Q: What is the target, and where is its site?

A: It is asL2, a xenovulene A biosynthesis cluster protein from Sordariomycetes. The site is mostly helical, with neighbouring strand and loop residues. Structures and outcomes here all come from computer prediction, not from experiment.

Q: The target sequence is MAAPSLESNWLVQIPNQSGSHVAQARKDSFAEHMSYNKTHIEAGRMVLAGPLVEALPQDGQPPVITGSIMVWKATAGEREMLDKWLSDNPFATSGVWDLTKMECTPFLCGVRKGL

The starting minibinder, our initial template, is MTTREKMRQVAEFFNPEIKRRILEFLDGDDSLAEVVREMIEEFLKSGKTDDPLERAAAIQMLMLFKDLEAEQ

This is the structural model for those sequences.
Amino acid sequence: MAAPSLESNWLVQIPNQSGSHVAQARKDSFAEHMSYNKTHIEAGRMVLAGPLVEALPQDGQPPVITGSIMVWKATAGEREMLDKWLSDNPFATSGVWDLTKMECTPFLCGVRKGL
Amino acid sequence: MTTREKMRQVAEFFNPEIKRRILEFLDGDDSLAEVVREMIEEFLKSGKTDDPLERAAAIQMLMLFKDLEAEQ
């Protein structure tokens, strides 16, 4: 039996823009952002997602959100399409994300357990 | 859009029981605010959901509860 191959992934980290507008823009676009992400989750392309935070919150405290982190199933040949999908995201089009500071790191995923 | 209107949008990402409780608060029973907020906090602590977006929605709802409190 052949050993399982590792899954080709992109780790994507996108800081939020600086400025007082960001918190409101994020709240205003959140539902559209979630609906957009649902499409990619259902397609099996987005396999991990969540907010980046300034610090892990204490019980009962809301987090201070500083950006987004995601893992995408995409081959090296799909990087341009991934960039397009990220640019079309409501957090990008509404001014929440600072795409000029985005980091995309390729990696081979050997372990991923569900929540 | 008002904070309550945003909360109504975010409520759509929860299972039907949690959604119903949030809507009871939003549809006019202000006395339910703390009970609903605590319910969402407990939902997050349990860590179990079949819907991959519910946890993000719960975090967002708690942030919106904080905004609503600040408006009063």

Would it be predicted to bind better or worse after L32N and A56L? Its Leu32 has no lasting target contact, while Ala56, on helix 4, rests against target Met34.

A: Far better, and both substitutions enter the template. Asn32 also makes no steady contact, and Leu56 still meets Met34. Leucine plausibly covers that greasy side chain more fully, though neither change is tested alone.

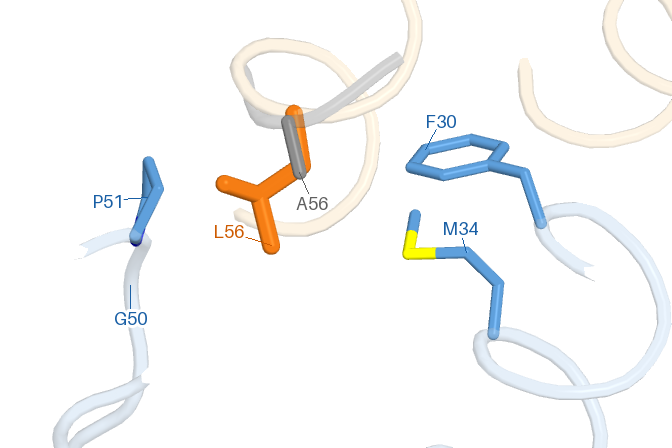
A56L near target Phe30, Met34, Gly50 and Pro51, with the old side chain gray, the new one orange and target residues blue. Only one of the repeated predictions is pictured each time, with dashes for its possible hydrogen bonds; the text counts only contacts that most of the models share.

Q: Binder Gln60 hydrogen-bonds to target Arg26 and lies against Phe30; binder Lys66 touches target Pro62. Would Q60G with K66I likely compromise the hold?

A: Yes, in the prediction. Ile66 keeps the Pro62 contact, but Gly60 loses the hydrogen bond and only grazes Phe30. Packing on target Lys27 and Pro63 suffers too. Glycine is the likelier culprit, though the pair isn't separated.

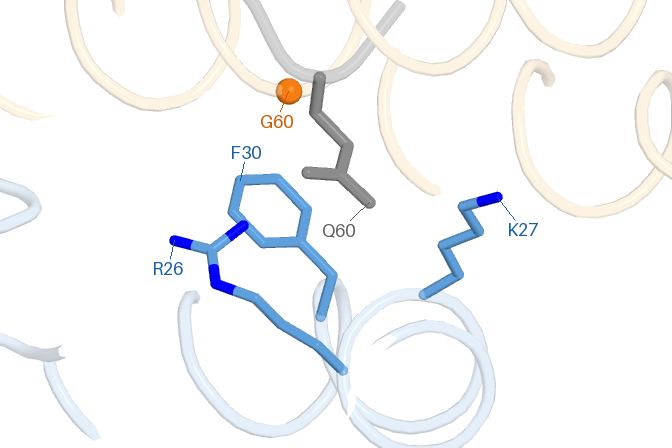
Q60G with target Arg26, Lys27 and Phe30.

Q: Binder Phe13, on helix 1, lies over target Ala31, Met34 and Ser35, and Leu56 shares Met34. How is predicted binding affected by F13M with L56H?

A: Very negatively. No reliable bound arrangement emerges. Losing an aromatic ring and adding polar histidine may spoil the hydrophobic cover over Met34, but either could be responsible.

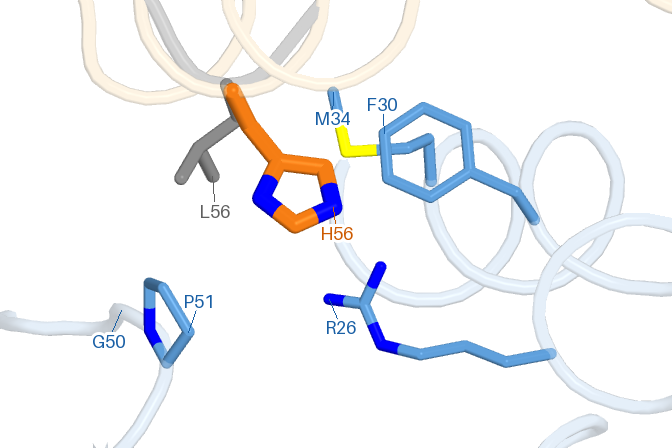
L56H overlaid on the template's pose, with target Arg26, Phe30, Met34, Gly50 and Pro51.

Q: Binder Ala57 just brushes target Phe30 and Met34. Is the A57M mutant a stronger binder?

A: No, it is predicted to be far weaker, and cannot be placed confidently on the target. There may be little room for a larger side chain.

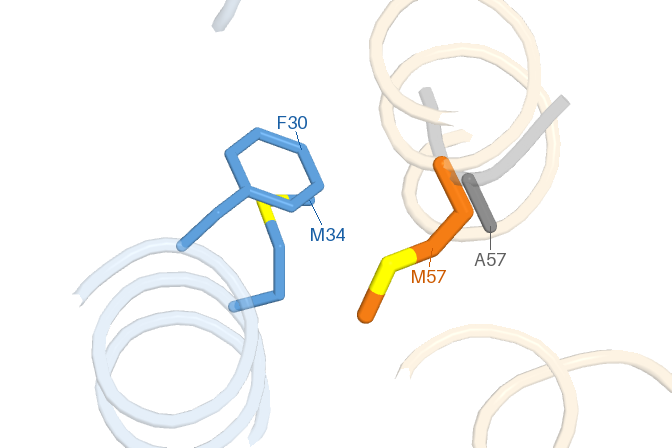
A57M with target Phe30 and Met34.

Q: Binder Asp67 leans on target Lys27 and forms a salt bridge with it. Would D67F strengthen the grip?

A: No, the computed grip weakens sharply, leaving no dependable pose. Phenylalanine cannot form that salt bridge, which suggests the charge pairing matters.

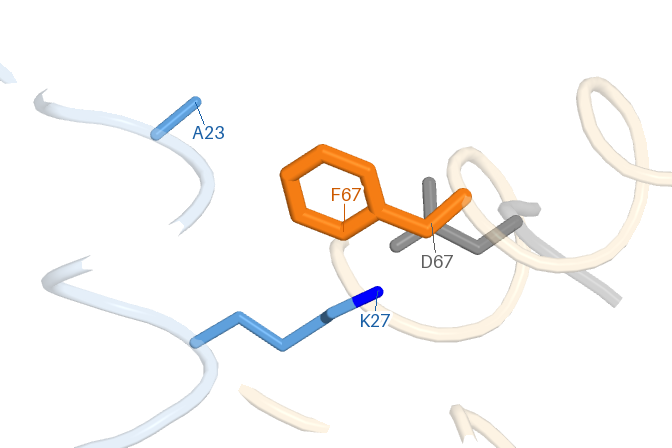
D67F with target Ala23 and Lys27.

Q: Binder Lys6, on helix 1, touches target Lys27 and pairs with Asp28 through a salt bridge. Where does K6Q land relative to the template?

A: Far above it in the prediction, so it becomes the template. Gln6 still touches Lys27 and hydrogen-bonds to Asp28. Binder Met63 picks up target Pro63, while binder Asp67 packs less against Lys27. A neutral amide probably satisfies Asp28 without setting a positive charge beside Lys27.

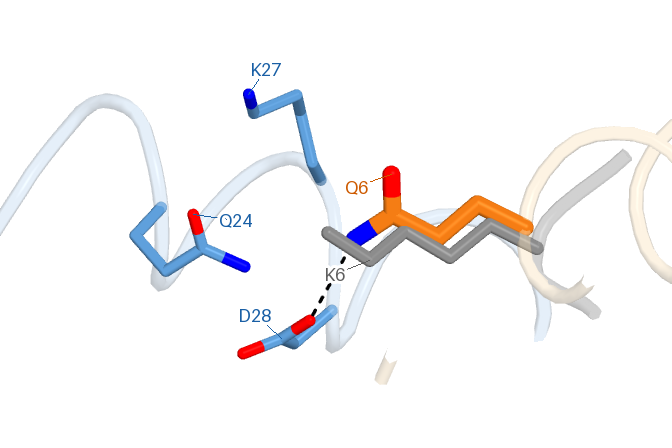
K6Q with target Gln24, Lys27 and Asp28.

Q: Binder Ala58 makes no consistent target contact. Would binding be better or worse after A58Y?

A: Worse, the prediction says. Tyr58 only skims target Gly60, and the contacts don't explain the decline.

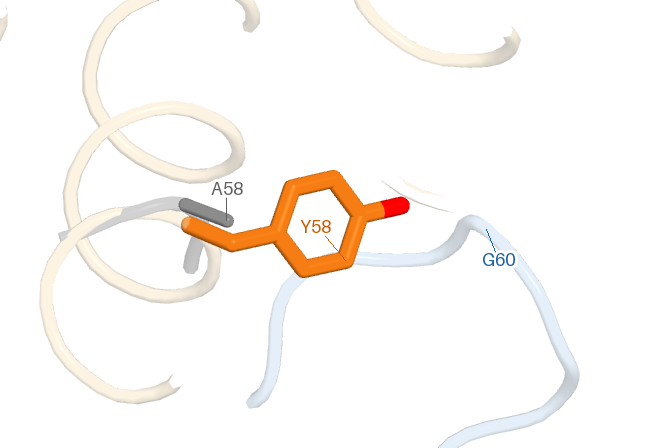
A58Y with target Gly60.

Q: Binder Leu64 rests on target Lys27. Would L64F likely compromise the hold?

A: Yes, the modelled hold loosens. Phe64 still meets Lys27, but binder Met1 loses target Asp28 and binder Ile59 loses target Pro63. The ring may shift how the binder sits.

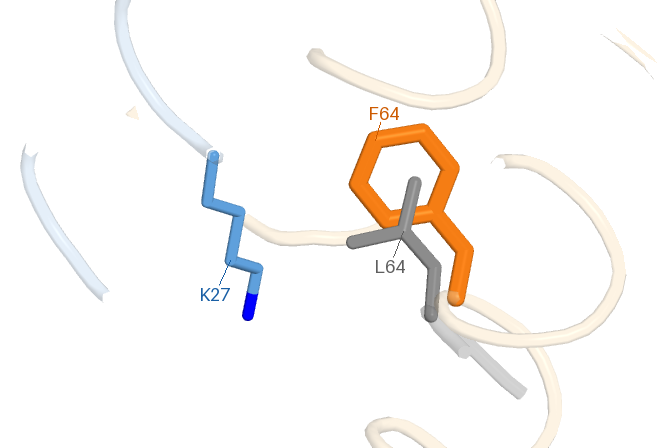
L64F with target Lys27.

Q: How is predicted binding affected by F13Y, where the binder's phenylalanine covers target Ala31, Met34 and Ser35?

A: Negatively. Tyr13 keeps Met34 and hydrogen-bonds to the target backbone at Ala31 and Ser35, but binder Met1 slips off target Asp28. The new bonds apparently don't repay the cost of accommodating a hydroxyl where a plain ring fits.

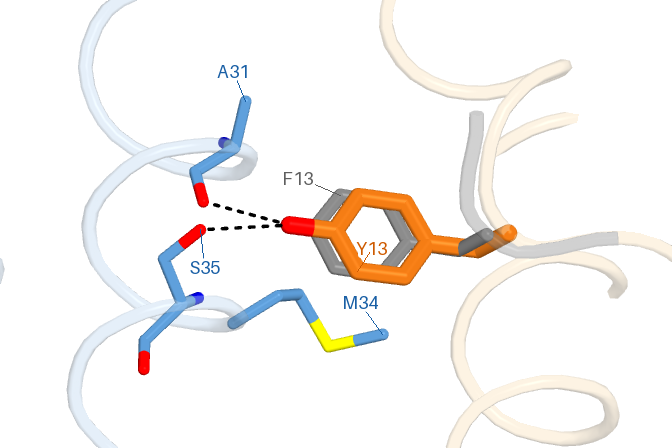
F13Y with target Ala31, Met34 and Ser35.

Q: Binder Gln6 touches target Lys27 and hydrogen-bonds to Asp28. Is the Q6N mutant a stronger binder?

A: Yes, it is predicted to be stronger, and Asn6 joins the template. It keeps both contacts and adds a hydrogen bond to the Lys27 backbone, while the backbone of binder Met1 bonds to target Gln24. The shorter amide may let helix 1 settle closer.

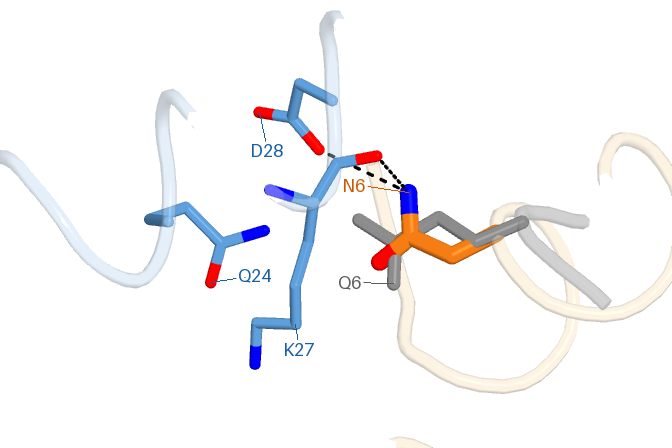
Q6N with target Gln24, Lys27 and Asp28.

Q: Would L64A, replacing the binder leucine against target Lys27, strengthen the grip?

A: No, it weakens the predicted grip. Ala64 seems too short to reach Lys27. Binder Thr3 gains a hydrogen bond to that lysine, but Asn6 loses its bond to target Asp28, and Met63 leaves target Pro63.

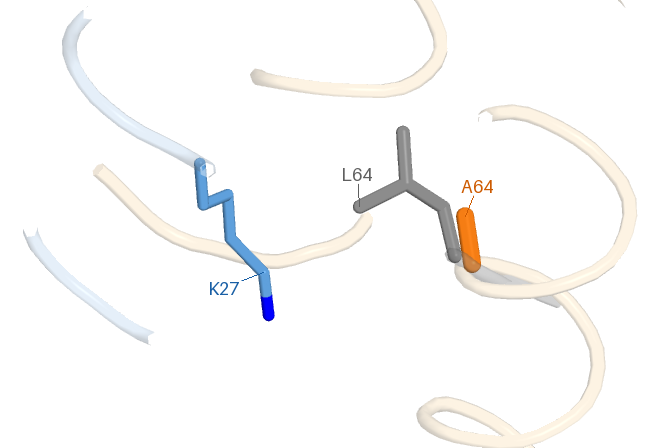
L64A with target Lys27.

Q: Binder Ala57 lightly touches target Phe30 and Met34. Where does A57F land relative to the template?

A: Below it, as computed. Phe57 only grazes Phe30, and binder Gln9 loses target Ala31. As with methionine, the extra bulk seems to find no pocket.

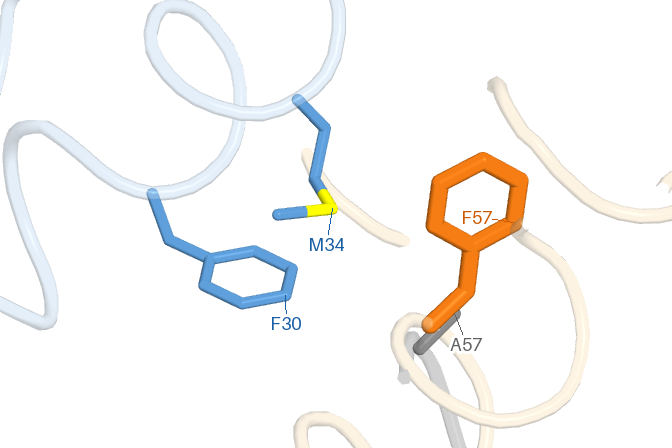
A57F with target Phe30 and Met34.

Q: Would binding be better or worse after Q60F alone, replacing the binder glutamine that meets target Arg26 and Phe30?

A: Much worse, by prediction. Phe60 lies against Lys27 and Phe30 but lacks the Arg26 hydrogen bond. Binder Val10, Leu56 and Met63 lose target Phe30, Met34 and Pro63 respectively, so the ring may also disturb the surrounding fit.

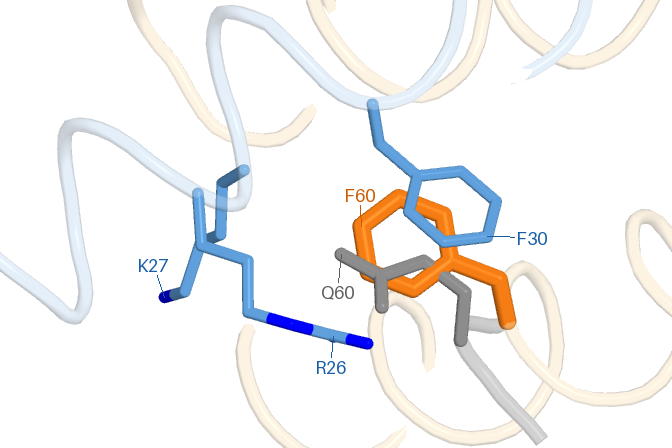
Q60F with target Arg26, Lys27 and Phe30.

Q: With binder Gln60 on target Arg26 and Phe30, and Leu64 on target Lys27, would Q60W plus L64D likely compromise the hold?

A: Yes, severely in the prediction. Trp60 spreads over target Arg26, Phe30, Ile65 and Phe91, and Asp64 forms a salt bridge with Arg26. Yet binder Asn6 loses its hydrogen bonds to target Lys27 and Asp28. The new contacts seem to come at the expense of helix 1's seating, though neither substitution can be singled out.

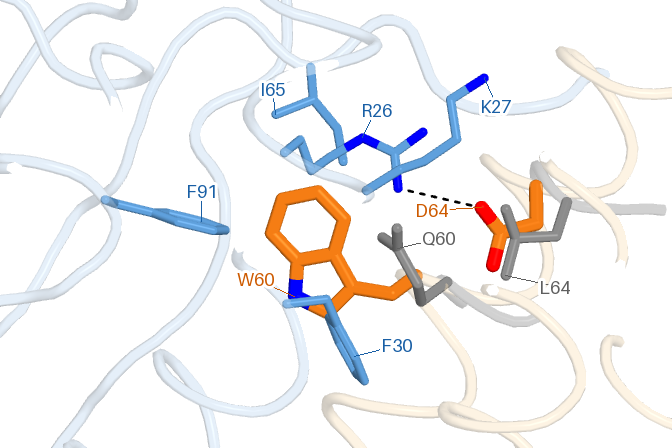
Q60W and L64D with target Arg26, Lys27, Phe30, Ile65 and Phe91.

Q: Binder Phe13 now sits on target Ala31 and Met34. How is predicted binding affected by F13P?

A: Very negatively. Pro13 holds no steady contact, and binder Gln9 loses Ala31. Proline removes the ring's cover and probably distorts the helix as well.

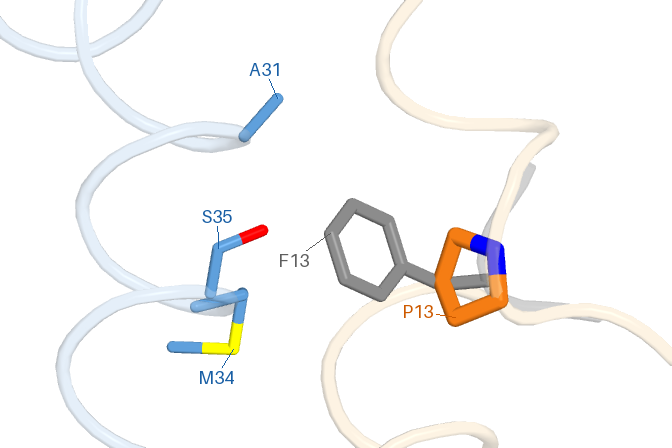
F13P with target Ala31, Met34 and Ser35.

Q: Is the L64I mutant, with an isomer of the binder leucine on target Lys27, a stronger binder?

A: No, it is expected to be far weaker. Ile64 loses Lys27, and the hydrogen bonds from binder Met1 and Asn6 to target Gln24 and Asp28 disappear. Isoleucine branches nearer the backbone, so shape seems to matter beyond hydrophobicity.

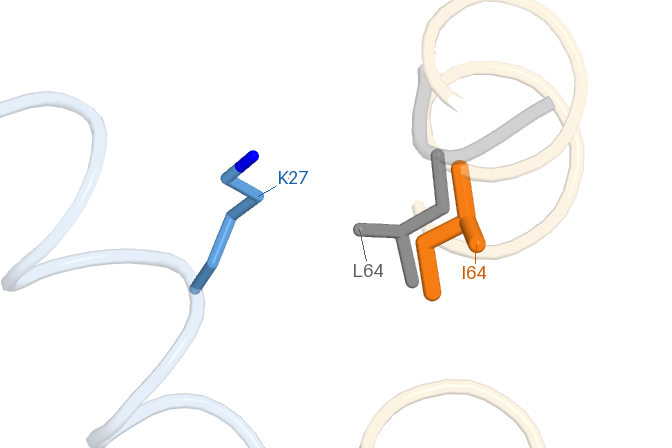
L64I with target Lys27.

Q: Which design is best overall?

A: The one carrying K6N, L32N and A56L, predicted to bind far better than the start, with a confidently modelled interface. Its sequence is MTTRENMRQVAEFFNPEIKRRILEFLDGDDSNAEVVREMIEEFLKSGKTDDPLERLAAIQMLMLFKDLEAEQ

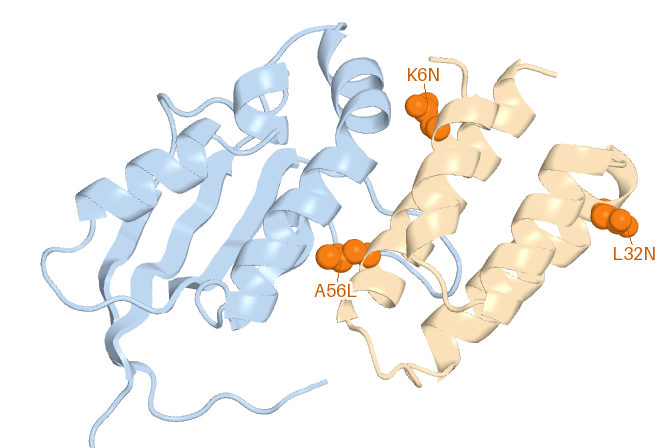
The final complex, target pale blue and binder pale orange, with side chains that differ from the start as orange spheres.

Q: What does this target want from a binder?

A: The predictions favor hydrophobic cover over target Phe30, Ala31 and Met34, supplied by binder Val10, Phe13, Leu53 and Leu56, with binder Ile59 and Met63 on the loop around target Pro63. Against the target's charged Arg26, Lys27 and Asp28, they favor a short neutral amide at binder position 6, glutamine at 60, leucine at 64 and aspartate at 67.

They disfavor bulk at binder positions 57 and 58, tyrosine or proline at 13, aromatic rings at 60, 64 and 67, and alanine or isoleucine at 64. Extra contacts do not guarantee better predicted binding, especially when established ones are lost in exchange.